# Mutations in a nanobody directed at a DUF971 domain

The target was a DUF971 domain-containing protein from Myxococcota.

Target sequence: MSETIQPVEIHAPQGAQRLEIVWEDGVRAGYSHRVLRGFCPCAKCQGHQGPIQWLEYIEAYPPEKLLIDEIFEVGSYAIGFKFSDGHSTGIYRYGLLRALTGLEGRSFEQLRTVSFER

Starting nanobody (numbered sequentially, not by an antibody scheme): QVQLVESGGGSVQAGGSLRLSCAASGSISSFKAMAWFRQAPGKGREGVAVILSVKIYADAVKGRFTISQDNAKNTLYLQMNSLKPEDTAMYYCAATNSGRIRLDGEYDEPDYYWGQGTQVTVSS

The predicted pose of the binder on its target:
Amino acid sequence: MSETIQPVEIHAPQGAQRLEIVWEDGVRAGYSHRVLRGFCPCAKCQGHQGPIQWLEYIEAYPPEKLLIDEIFEVGSYAIGFKFSDGHSTGIYRYGLLRALTGLEGRSFEQLRTVSFER
Amino acid sequence: QVQLVESGGGSVQAGGSLRLSCAASGSISSFKAMAWFRQAPGKGREGVAVILSVKIYADAVKGRFTISQDNAKNTLYLQMNSLKPEDTAMYYCAATNSGRIRLDGEYDEPDYYWGQGTQVTVSS
């Protein structure tokens, strides 16, 4: 029995400013590139301790700095992205990706109030 | 080394279907990922679909194309339904051990083994 819901499909439109994940439980969810970049879990973005929080400086990014240029798997437990701002150090465990469901379309004020476990 | 040979291309009217096949000389299960790319005249090469532990699709083909592989037959497939004239392109099978999947239309030759391509032409 799996303890972590896994993705089965990713739809990653170039230039659409979002990607879509189909999860193994049938959930189909959209994720804006800005939300993904703004909750980057890497140590450069978040430090080594504490929850994963919204990176406020991402609010000022123009869309062309938020494109996803590459997707890569990390082991069997996570996905990484290379963003068009050159950032590629975030390792998004499947639990984190799933927890980001529902944040597409939230205001920056709302995003500043949420956080996620490492 | 490994050789990849595509087949199943051809001409079809809009709304039609084609199934592309890619036969490999080595075991396809040994690669981190297998993929289909396409290149239309005057455009850069773009990723269409990639299969690894997940399937990754370009937005332009969402809901219309399905990538799959049959390890027993050592073959990668692309089922293309509801074809549109803008799907007209040379389609390439590719394989990589890198696990990094580019989405920006650029491809670094050392990261992938490539087939020779099969032409798909969709008329209106």

All structures and all effects of mutation were inferred from computational predictions, and none was measured.

## 1. Position 103

The variant with L to S at position 103 of the binder was predicted to lose much of its affinity. In the starting design, this CDR3 leucine rested against target A12, I68 and I71, while its backbone hydrogen-bonded to that of target D69. With serine, the complex could not be modelled reliably, probably because a small polar side chain cannot cover that hydrophobic patch.

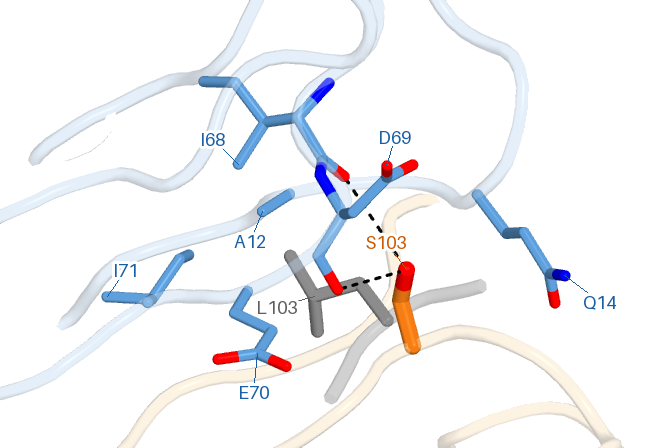
L to S at position 103, with the old side chain gray, the new one orange and target residues, including A12, I68 and I71, blue. Each close-up shows one of several predicted models, with close polar atoms joined by dashes; the text follows the consensus of the predictions, so the two can differ.

## 2. Position 52

Introduced into the running best, still the starting design, L to N at position 52 produced a large loss in predicted binding. The CDR2 leucine had lain against target E73. Asparagine could in principle hydrogen-bond to a glutamate, yet no dependable arrangement emerged. Leucine's nonpolar bulk may have supported either the contact or the loop itself.

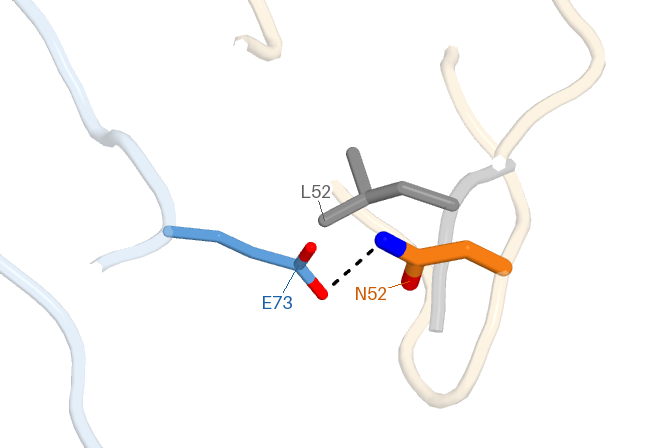
L to N at position 52, beside target E73.

## 3. Positions 52 and 56

When the binder underwent L to M at position 52 and I to D at position 56, its complex was expected to form far less readily. The original residues had touched target E73 and I71, respectively, and their replacements could not be placed with confidence. Putting a carboxylate beside hydrophobic I71 was plausibly costly, although neither mutation was tested alone.

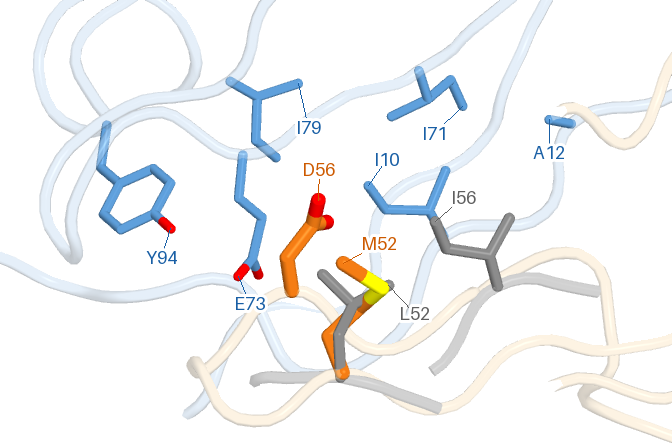
L to M at position 52 and I to D at position 56, laid onto the earlier design's pose near target I10, I71 and E73.

## 4. Position 100

For R to Y at position 100, predicted affinity was much lower than that of the running best. The CDR3 arginine had formed a salt bridge with target E70 and lain along E70 and F72. The variant gave no trustworthy complex. Tyrosine might suit an aromatic neighbour, but it lacks the charge that paired with the glutamate.

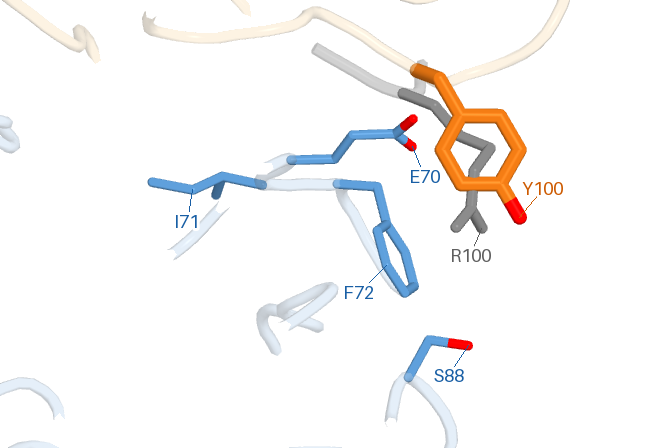
R to Y at position 100, with target E70, I71 and F72.

## 5. Position 52

L to Y at position 52 sent computed binding sharply down. Leucine's contact with target E73 had no identifiable successor, since the binder's placement became uncertain. Both a small amide and a large phenol had now fared poorly here, suggesting a preference for leucine's size and aliphatic shape. The starting design remained the running best.

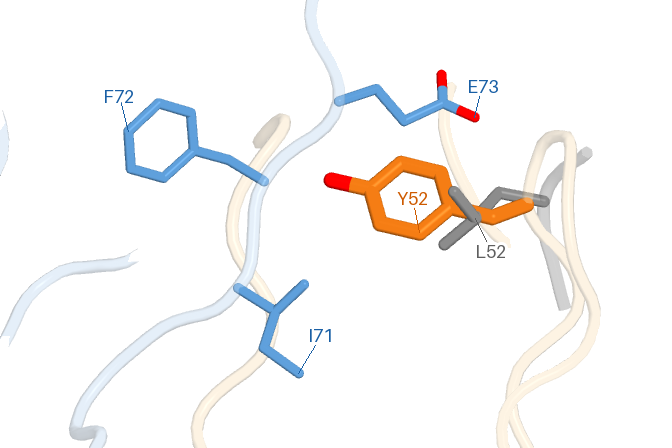
L to Y at position 52, with target I71, F72 and E73.

## 6. Position 58

The variant with A to M at position 58 was predicted to gain substantial affinity, and it became the running best. Alanine had made no consistent target contact, whereas the backbone of M58 hydrogen-bonded to that of target Q14. Binder V54 also gained a backbone hydrogen bond to target E73, while binder D59 and K62 lost contact with target P13 and H11, respectively. Because the new bonds used the binder's main chain, methionine may have acted indirectly, by adjusting how CDR2 sat.

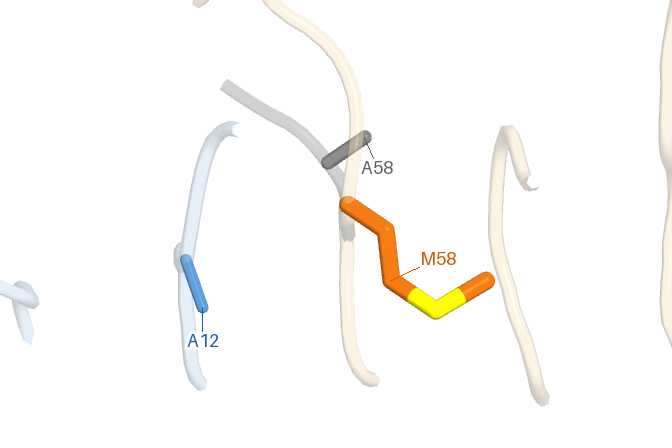
A to M at position 58, near target A12.

## 7. Positions 58 and 102

Introduced together, M to R at position 58 and R to M at position 102 produced a large loss in modelled binding. R58 touched target Q14 and bonded to the backbone of target A12, but the main-chain pairing with Q14 disappeared. M102 only grazed target E70, against which the arginine had rested. Either change could have been responsible, and neither was kept.

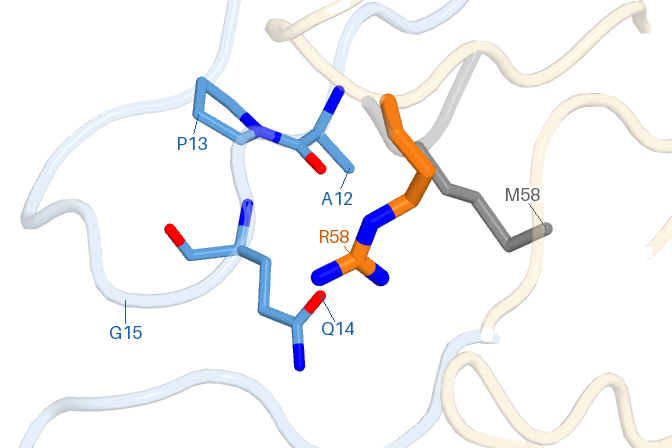
M to R at position 58, with target A12, P13, Q14 and G15.

## 8. Position 100

With R to G at position 100, the complex was expected to form much less readily. Glycine made only glancing contact with target E70, I71 and F72, and the salt bridge was gone. Binder R102 also left E70 and approached the like-charged target K82. Together with the tyrosine result, this suggested that position 100 benefited from both reach and positive charge.

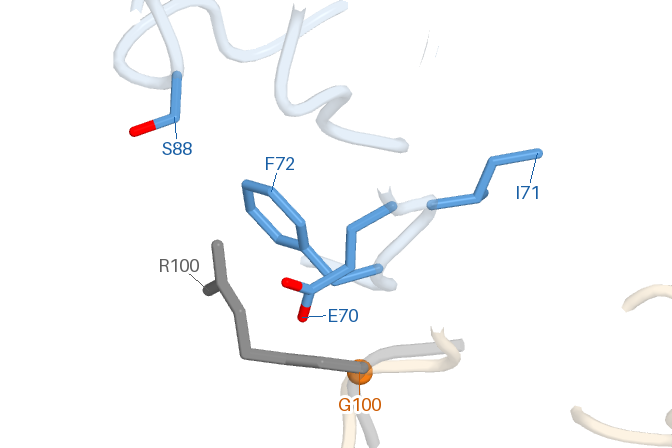
R to G at position 100, with target E70, I71 and F72.

## 9. Position 57

For Y to I at position 57, predicted affinity was far below that of the running best. Isoleucine preserved the contacts with target E9 and H11 and the backbone hydrogen bonds to target I10 and A12, so its own contacts did not explain the result. However, neighbouring M58 lost its bond to target Q14, hinting that tyrosine helped to position this stretch of CDR2.

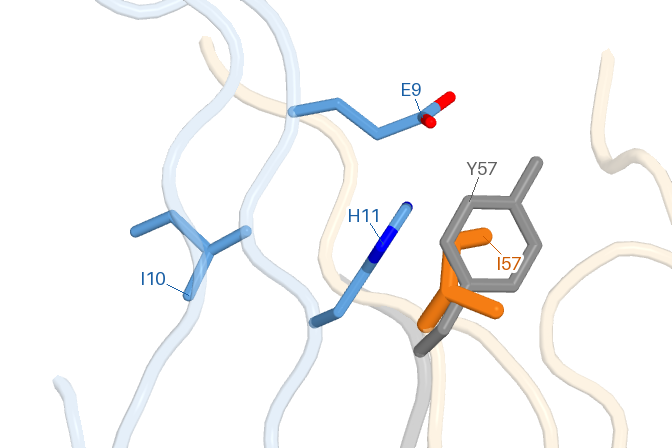
Y to I at position 57, with target E9, I10 and H11.

## 10. Positions 56 and 100

I to R at position 56, combined with R to A at position 100, drove computed binding steeply down. No reliable complex was obtained. The first mutation put a charge where isoleucine had met target I71, and the second removed the side chain that had engaged target E70 and F72. Their contributions could not be separated.

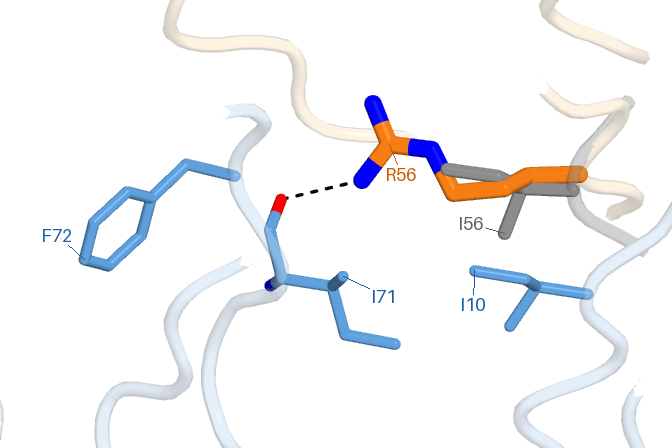
I to R at position 56, with target I10, I71 and F72.

## 11. Positions 99 and 101

The variant with G to A at position 99 and I to L at position 101 was predicted to lose affinity. Like glycine, A99 only brushed target I71, F72 and E73, and L101 retained the backbone hydrogen bond with I71. Binder V54 added a contact with target E9. These contacts offered no explanation for the decline, and the running best was unchanged.

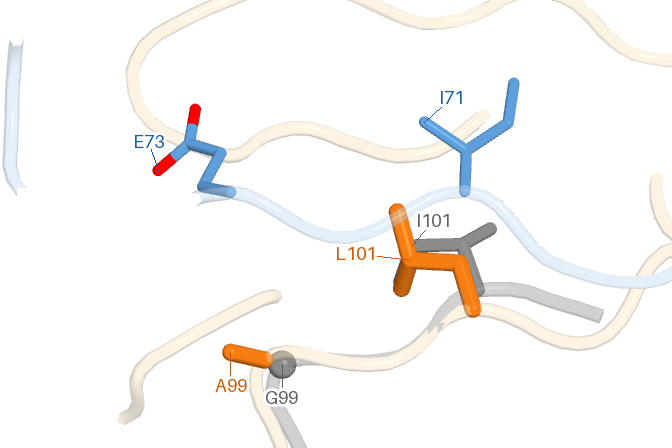
G to A at position 99 and I to L at position 101, with target I71 and E73.

## 12. Positions 99 and 104

Introduced into the running best, G to A at position 99 and D to Q at position 104 produced a gain in predicted binding, and both were carried forward. Binder D104 had sat close to the similarly negative target D69. Neutral glutamine instead rested against D69 and hydrogen-bonded to the backbone of target I68. A99 remained peripheral, and binder R102 lost its contact with target E70. Relief of charge repulsion was a plausible explanation, but no variant isolated the glutamine.

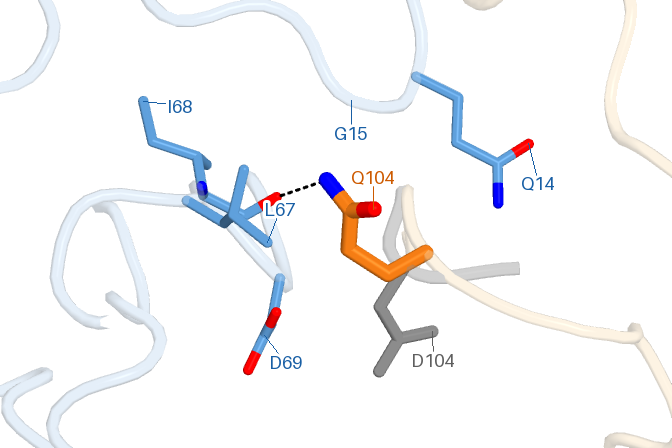
D to Q at position 104, with target G15, I68 and D69.

## 13. Positions 55 and 56

After K to N at position 55 and I to M at position 56, the complex was expected to form far less readily. The backbone of K55 had paired with target V8 and I10, and I56 had touched target I71. The variant could not be positioned with any certainty. Since asparagine generally favors extended strands less than lysine does, the pairing may have suffered, though the altered shape at 56 could equally have mattered.

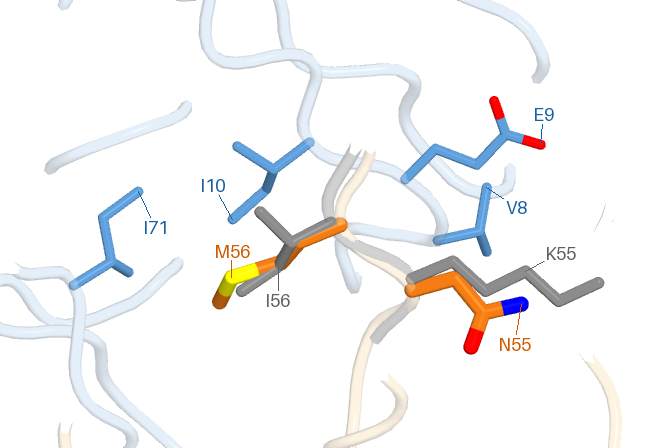
K to N at position 55 and I to M at position 56, with target V8, I10 and I71.

## 14. Position 53

For S to F at position 53, predicted affinity was higher, and the variant became the running best. Serine had hydrogen-bonded to target E73, whereas the phenyl ring lay against E73 and the hydrophobic target I79. Binder I56 and L103 picked up contacts with target I10 and A12, respectively, while binder L52 and V54 let go of E73. The added nonpolar contact apparently outweighed the lost hydrogen bonds.

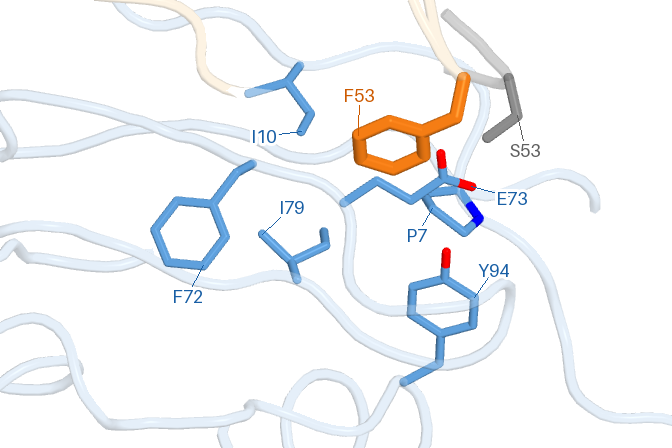
S to F at position 53, with target I10, E73, I79 and Y94.

## 15. Positions 54 and 101

V to F at position 54, together with I to V at position 101, brought computed binding down. V101 kept the backbone bond to target I71. F54 retained valine's contacts with target P7, V8 and I10 and also reached I79, but binder F53 lost target E73 and I79, and binder I56 lost target I10. The adjacent rings may have competed for one surface. Neither mutation was retained.

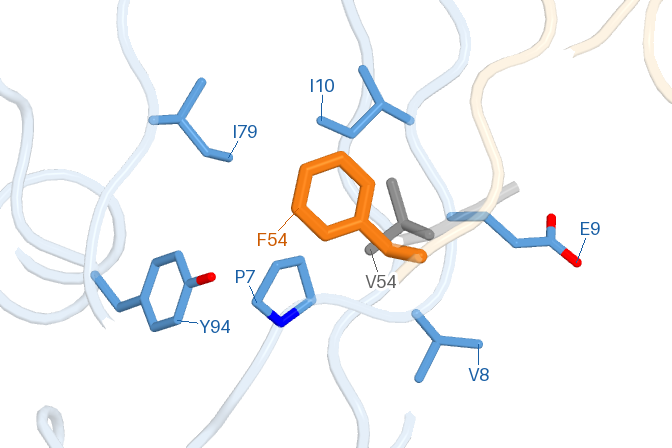
V to F at position 54, with target P7, V8, I10 and I79.

## 16. Position 98

The variant with S to R at position 98 was predicted to keep roughly the affinity of the running best, and it was not adopted. Serine had made no lasting target contact, and arginine merely skimmed target E70, without a salt bridge. Binder Q104 meanwhile lost a hydrogen bond to the backbone of target G15. Proximity to an acidic residue seemed insufficient to make the extra charge useful.

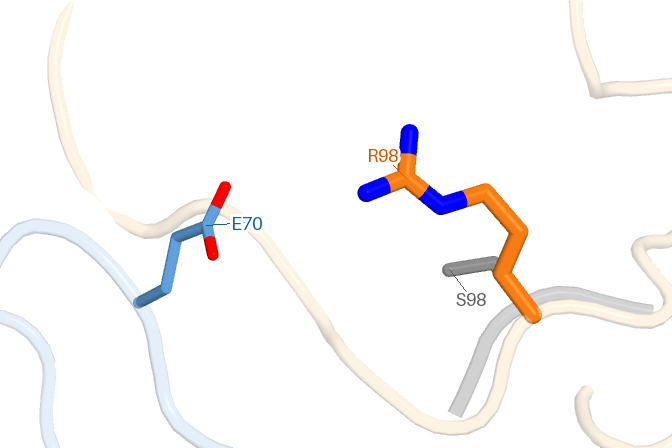
S to R at position 98, near target E70.

## 17. Position 54

Introduced alone, V to F at position 54 produced a large loss in predicted binding. F54 again reached target I79 as binder F53 lost it, and the contact of binder I56 with target I10 and the bond from M58 to target Q14 both disappeared. A new salt bridge between binder K32 and target E73 did not compensate. Crowding was the likely cause, and the milder loss in variant 15 suggested that V101 had partly offset the damage.

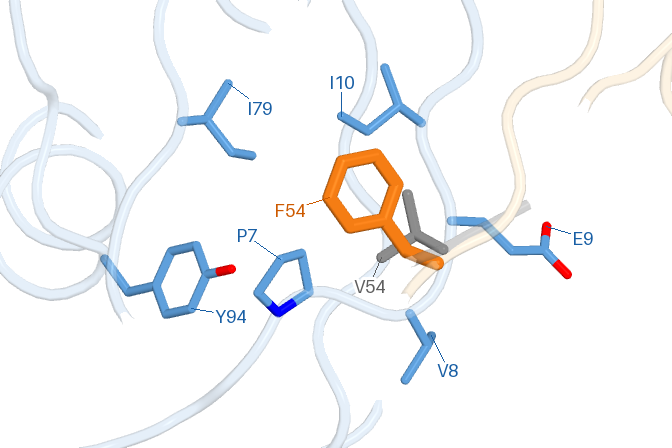
V to F at position 54, with target P7, I10, I79 and Y94.

## 18. Position 103

When the binder underwent L to W at position 103, its complex was expected to form much less readily. Tryptophan kept the contact with target A12 and the backbone bond to target D69, and added a hydrogen bond to A12, but it no longer engaged target I68 or I71. Binder Q104 lost its bonds to target G15 and I68, as did M58 to target Q14. Since serine had also fared poorly, this site appeared to suit a medium-sized aliphatic residue.

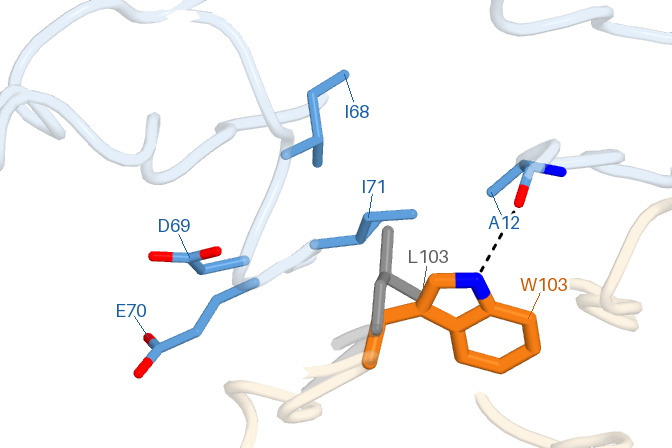
L to W at position 103, with target A12, I68, D69 and I71.

## The best design and the target's preferences

The best design overall was variant 14, which was predicted to bind far better than the starting nanobody. It carried S to F at position 53, A to M at position 58, G to A at position 99 and D to Q at position 104.

Final sequence: QVQLVESGGGSVQAGGSLRLSCAASGSISSFKAMAWFRQAPGKGREGVAVILFVKIYMDAVKGRFTISQDNAKNTLYLQMNSLKPEDTAMYYCAATNSARIRLQGEYDEPDYYWGQGTQVTVSS

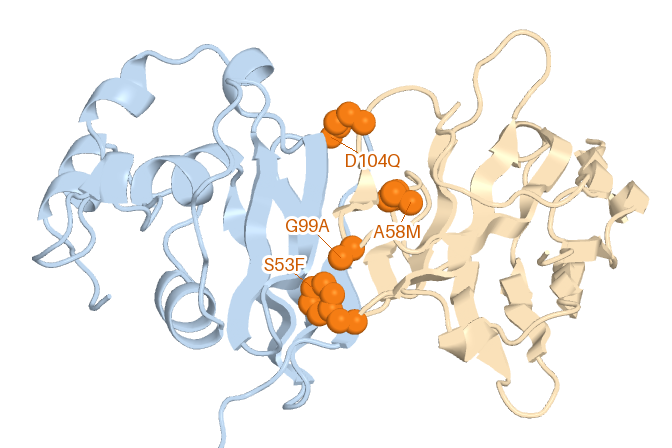
The whole final complex, with the target pale blue, the binder pale orange and the side chains that differ from the start as orange spheres.

The predictions favored a binder that paired its backbone with two stretches of the target. CDR2 positions 55, 57 and 58 bonded to target V8, I10, A12 and Q14, while CDR3 positions 101 and 103 bonded to target I71 and D69.

In CDR2, the favored side chains were leucine at 52, phenylalanine at 53 against target I79, a compact valine at 54, tyrosine at 57 and methionine at 58. Lysine at 55 and isoleucine at 56 were also retained, although they were only changed in double mutants. In CDR3, the predictions favored arginine at 100 for target E70 and F72, and leucine at 103 for target A12, I68 and I71. Neutral glutamine at 104 was favored in combination with alanine at 99.

They argued against removing the arginine at 100, placing a second aromatic ring at 54 beside F53, or making 103 much smaller or larger. More tentatively, they argued against a charge at 56 or an acidic side chain facing target D69.